Antibody substitutions against a MarR family regulator

A tyrosine, able both to pack with its ring and to hydrogen bond with its hydroxyl, marks a helical site on the target, a MarR family DNA-binding transcriptional regulator from Pseudomonadota. The binder is an antibody Fv. All structures and binding effects here are model predictions, not experimental findings.

Target sequence: MKLARETLSDADYEALANLRYTLRRFMDFSTSAAQEEGLPSQQHQALLAIRGYRGEEPMTIGVLAEKLLIAPHSTSELVHRLVLAGYVTRRSDPADKRRQTLELTDRADDLLRRLSAIHLTEVRDMAPRLIELLSDLQKDR

Starting design: VH: QVQLVQSGAELKKPGSSVKVSCKASGYDIALHRANWVKQAPGQGLEWIGRILAIFGSVHYNQDFKDKATLTVDKSTNTAYMELSSLRSEDTAVYYCARGGLFQLSDWGQGTLVTVSS VL: DIQMTQSPSTLSASVGDRVTITCKASENINIDLSWYQQKPGKAPKLLIYGANFRQTGVPSRFSGSGSGTDFTLTISSLQPDDFATYYCGQLMKPPFTFGQGTKVEVK

Heavy- and light-chain residues carry the prefixes H: and L:, while target residues have none. Numbering runs sequentially along each chain and follows no antibody scheme. Initially, CDR-L1 meets the tyrosine, Y21, CDR-H3 lies against R25, F29 and E122, and CDR-H2 covers a patch around I118. Each mutant is built from and compared with the reference, the best design so far.

Problem: What do H:L101S in CDR-H3 and L:N30T in CDR-L1 do together?

Solution: They are expected to reduce affinity. H:S101 keeps the backbone hydrogen bond to R25 and adds a bond to E122, but gives up leucine's packing on F26, F29 and E122. L:T30 adds a hydrogen bond to Y21. The new polar contacts probably cannot repay the lost nonpolar surface.

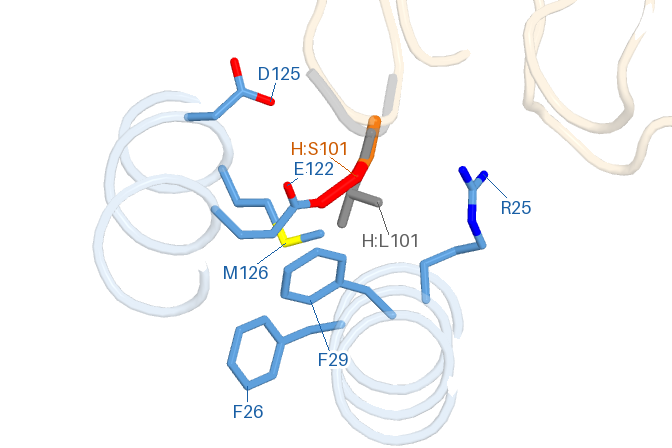
H:L101S near R25, F26, F29 and E122, with the old side chain gray, the new one orange and target residues blue. Here and below, any dashes link polar atoms that lie close in one sampled model; the discussion ignores those that don't recur across predictions.

Problem: How does H:G100T in CDR-H3 fare?

Solution: This substitution is expected to enhance affinity and enters the reference. Glycine only grazes E122 and D125, whereas threonine packs on D125. H:L31 also gains packing on T121, and H:R98 a salt bridge with D125. A small branched side chain may fill a gap and steady the loop.

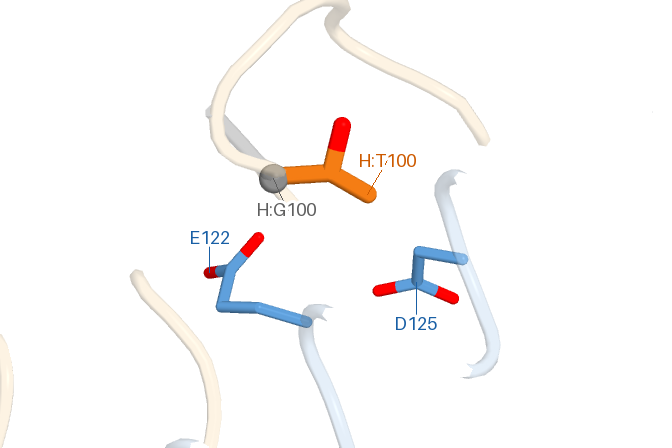
H:G100T beside E122 and D125.

Problem: What follows from combining H:I54G and H:F55W in CDR-H2, L:D32E in CDR-L1 and the framework substitution L:Y49D?

Solution: A large reduction in affinity is expected. H:G54 loses the packing on R114, H:W55 no longer lies against A33 or E36, and H:L52 leaves I118. L:D49 scarcely reaches R129, where tyrosine packs, while L:E32 preserves the bonds to Y21 and R25. Thinner packing is a plausible cause, though no substitution is isolated.

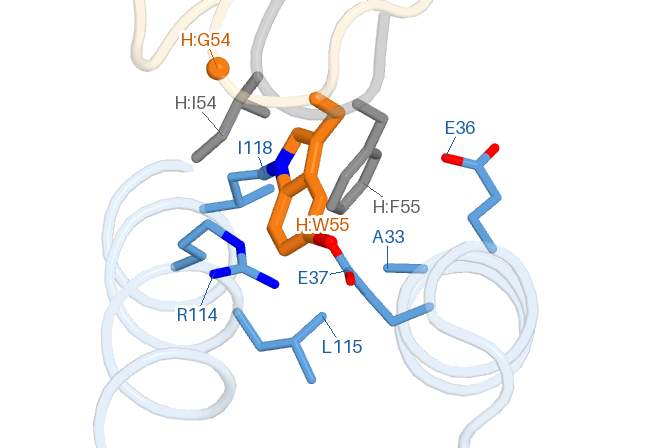
H:F55W and H:I54G near A33, E36, E37, R114, L115 and I118.

Problem: What happens with H:L101I plus L:N52D in CDR-L2?

Solution: Affinity is expected to stay about the same, and the reference stands. H:I101 retains the backbone bonds to R25 and E122 and extends its packing to F26 and E122. L:D52 forms a salt bridge with R129 but approaches the like-charged E14, so attraction and repulsion may cancel.

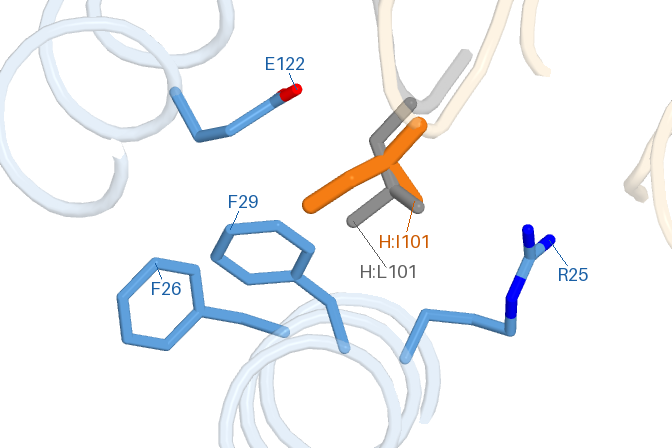
H:L101I among R25, F26, F29 and E122.

Problem: How does the binder respond to H:H32F in CDR-H1 with H:I54Q?

Solution: The pair is expected to enhance affinity, and both are carried forward. H:F32 packs on T121 as histidine does, while H:Q54 trades packing on R114 for a hydrogen bond to its backbone. H:T100 and H:Q103 gain hydrogen bonds to D125, although the H:R98 salt bridge and H:L31 packing disappear. The new bonds may explain the gain, but the credit cannot be divided.

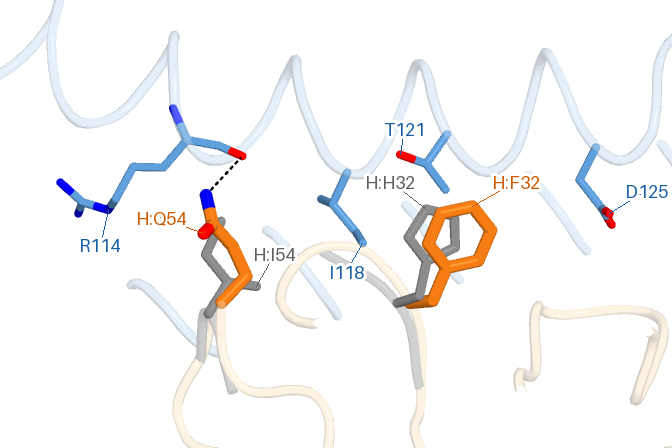
H:I54Q and H:H32F with R114, I118, T121 and D125.

Problem: What comes of H:L52W, H:F55D and H:S57E in CDR-H2, together with L:N30L?

Solution: This mutant is expected to reduce affinity greatly. The model cannot place it reliably, so its contacts are unknown. In the reference, H:L52 packs on I118, H:F55 on A33, E37, L115 and I118, and L:N30 on Y21, while H:S57 brushes E36. Two new acids near E36 and E37 could be repelled, and tryptophan might crowd I118.

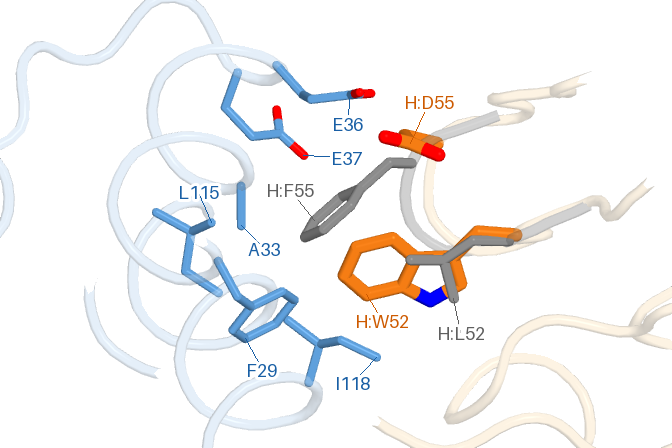
H:F55D and H:L52W near E36, E37, L115 and I118, with the mutant laid onto the reference pose.

Problem: What is the effect of H:Q103R in CDR-H3?

Solution: Little change in affinity is expected, so glutamine stays. It already packs on D125 and hydrogen bonds to it. Arginine keeps the packing, forms a salt bridge and bonds to that residue's backbone. The cost of taking a charge out of water may offset the added attraction.

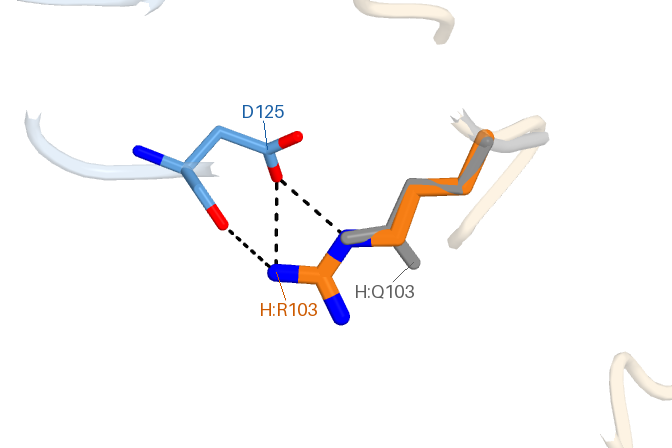
H:Q103R beside D125.

Problem: How do H:F55T and H:T100K perform as a pair?

Solution: They are expected to reduce affinity. H:T55 hydrogen bonds to E36 but abandons the packing on A33, E37, L115 and I118. H:K100 replaces a hydrogen bond to D125 with a salt bridge, H:Q103 loses D125, and H:L101 shifts from F29 to F26. Uncovering the nonpolar patch probably costs something, though either substitution could contribute.

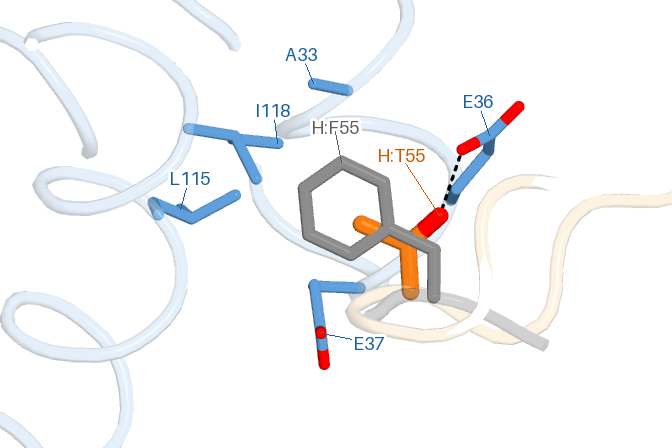
H:F55T near A33, E36, E37, L115 and I118.

Problem: What does H:L101I do alone?

Solution: It is expected to leave affinity essentially unchanged and is not adopted here. Isoleucine keeps both backbone bonds and the contact with F29, exchanging packing on R25 for packing on E122. The two isomers seem to fill this space about equally well.

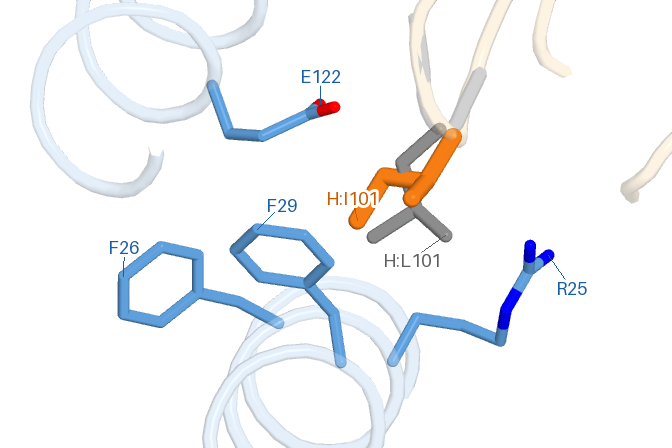
H:L101I with R25, F26, F29 and E122.

Problem: What results from H:R33E in CDR-H1 with H:T100L, H:L101T and H:F102V in CDR-H3?

Solution: The combination is expected to reduce affinity sharply. H:E33 loses the salt bridge with E122. H:L100 moves from D125 to F29, T121 and E122, while H:T101 leaves R25 and F29, and H:V102 gives up phenylalanine's packing on T22, R25 and M126. Both now bond to D125, which H:Q103 releases. The loop appears to slip out of its seat, and its new bonds seem a poor replacement.

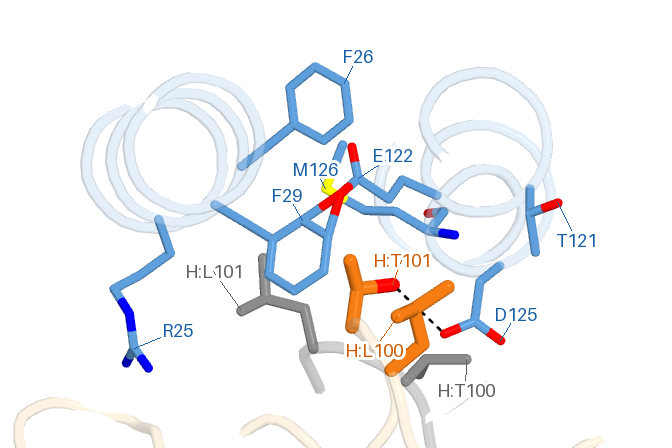
H:L101T and H:T100L near R25, F29, T121, E122, D125 and M126.

Problem: Does L:M92F in CDR-L3 make a difference?

Solution: No appreciable change in affinity is expected, and methionine remains. It only skims Y21 and R25, and phenylalanine only skims Y21. The position is probably too peripheral for a ring to help.

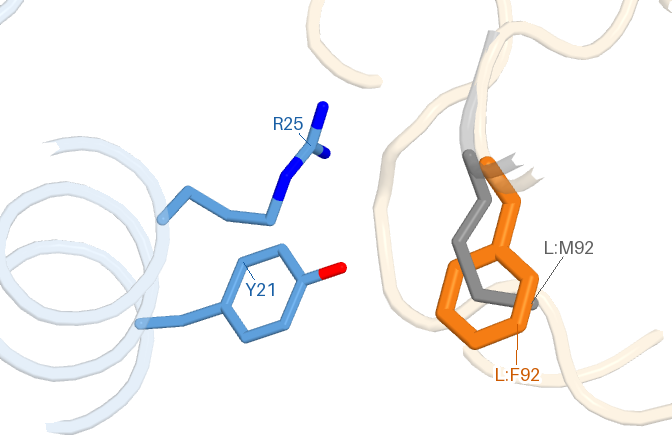
L:M92F near Y21 and R25.

Problem: What is the outcome of H:R33Y, H:A34T, H:F55L and H:L101I together?

Solution: These are expected to enhance affinity, and all four join the reference. H:Y33 exchanges the E122 salt bridge for packing on F29. H:L55 still covers A33, E37 and I118, though not L115. H:I101 and H:T100 add packing on E122, and H:L31 gains a backbone bond to T121, while H:T34 makes no lasting contact. Fuller coverage around F29 may help, but only H:L101I has been tested alone, with a neutral result.

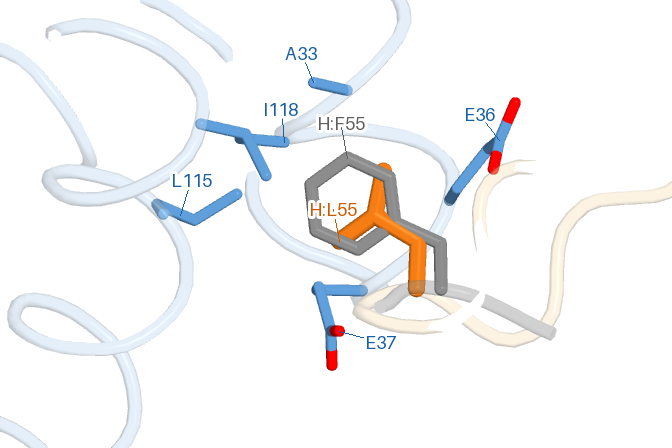
H:F55L with A33, E36, E37, L115 and I118.

Problem: How does H:Q54E compare with the reference?

Solution: Affinity is expected to be similar, so glutamine is retained. Glutamate keeps the packing on R114 and I118 but loses the hydrogen bond to the R114 backbone and forms no salt bridge. That bond therefore seems dispensable, which cautions against crediting it for the earlier gain.

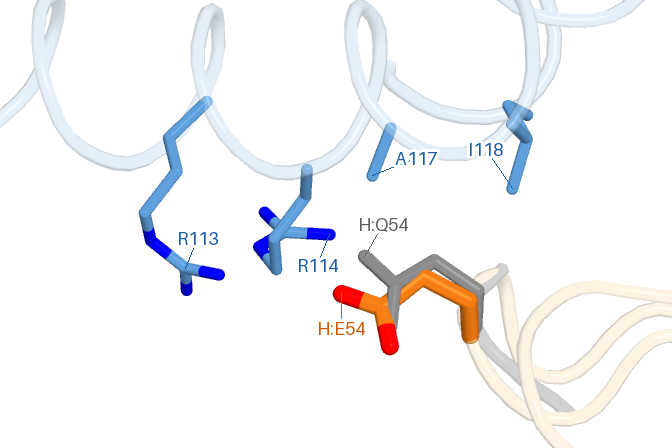
H:Q54E near R113, R114, A117 and I118.

Problem: What do H:F32M, H:L52M and H:L55Y do alongside L:F53I in CDR-L2?

Solution: They are expected to reduce affinity substantially, and the reference is kept. H:M32 still packs on T121, but H:M52 makes only glancing contact with I118. H:Y55 loses A33 while gaining E36, L115 and a hydrogen bond to E37. L:I53 holds P128 and R129 but loses E132. Looser packing may contribute, although these mixed changes do not clearly explain so large a drop.

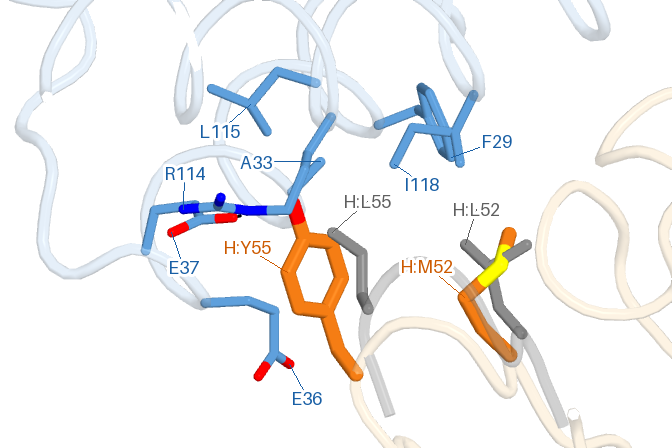
H:L55Y and H:L52M near F29, A33, E36, E37, L115 and I118.

The best design overall carries H:H32F, H:R33Y, H:A34T, H:I54Q, H:F55L, H:G100T and H:L101I. It has a confidently modelled interface and is expected to bind far more strongly than the starting design.

Final design: VH: QVQLVQSGAELKKPGSSVKVSCKASGYDIALFYTNWVKQAPGQGLEWIGRILAQLGSVHYNQDFKDKATLTVDKSTNTAYMELSSLRSEDTAVYYCARGTIFQLSDWGQGTLVTVSS VL: DIQMTQSPSTLSASVGDRVTITCKASENINIDLSWYQQKPGKAPKLLIYGANFRQTGVPSRFSGSGSGTDFTLTISSLQPDDFATYYCGQLMKPPFTFGQGTKVEVK

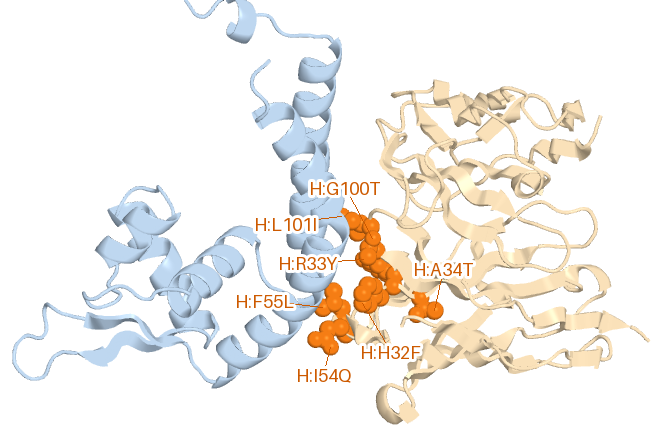
The final complex, with the target pale blue, the binder pale orange and side chains that differ from the start as orange spheres.

The predictions favor nonpolar coverage of this site, supported by hydrogen bonds. In CDR-H3, that means threonine at H:100 against D125, the only gain isolated to one substitution, and leucine or isoleucine at H:101 against F29, with backbone bonds to R25 and E122. H:F102 covers T22, R25 and M126, and either glutamine or arginine at H:103 engages D125.

Around I118, the favored designs keep leucine at H:52 and leucine or phenylalanine at H:55, while H:54 accepts glutamine or glutamate. The best design also places rings at H:32 and H:33 against T121 and F29. Its light chain retains L:N30, L:I31 and L:D32 around Y21, the salt bridge from L:D32 to R25, and L:F53 over P128, R129 and E132.

The predictions disfavor mutants with small polar residues at H:55 or H:101, tryptophan or tyrosine at H:55, or acids facing E36 and E37, although all of these appear only in combinations. An extra salt bridge or hydrogen bond is no assurance of better predicted affinity, especially when it comes at the expense of packing.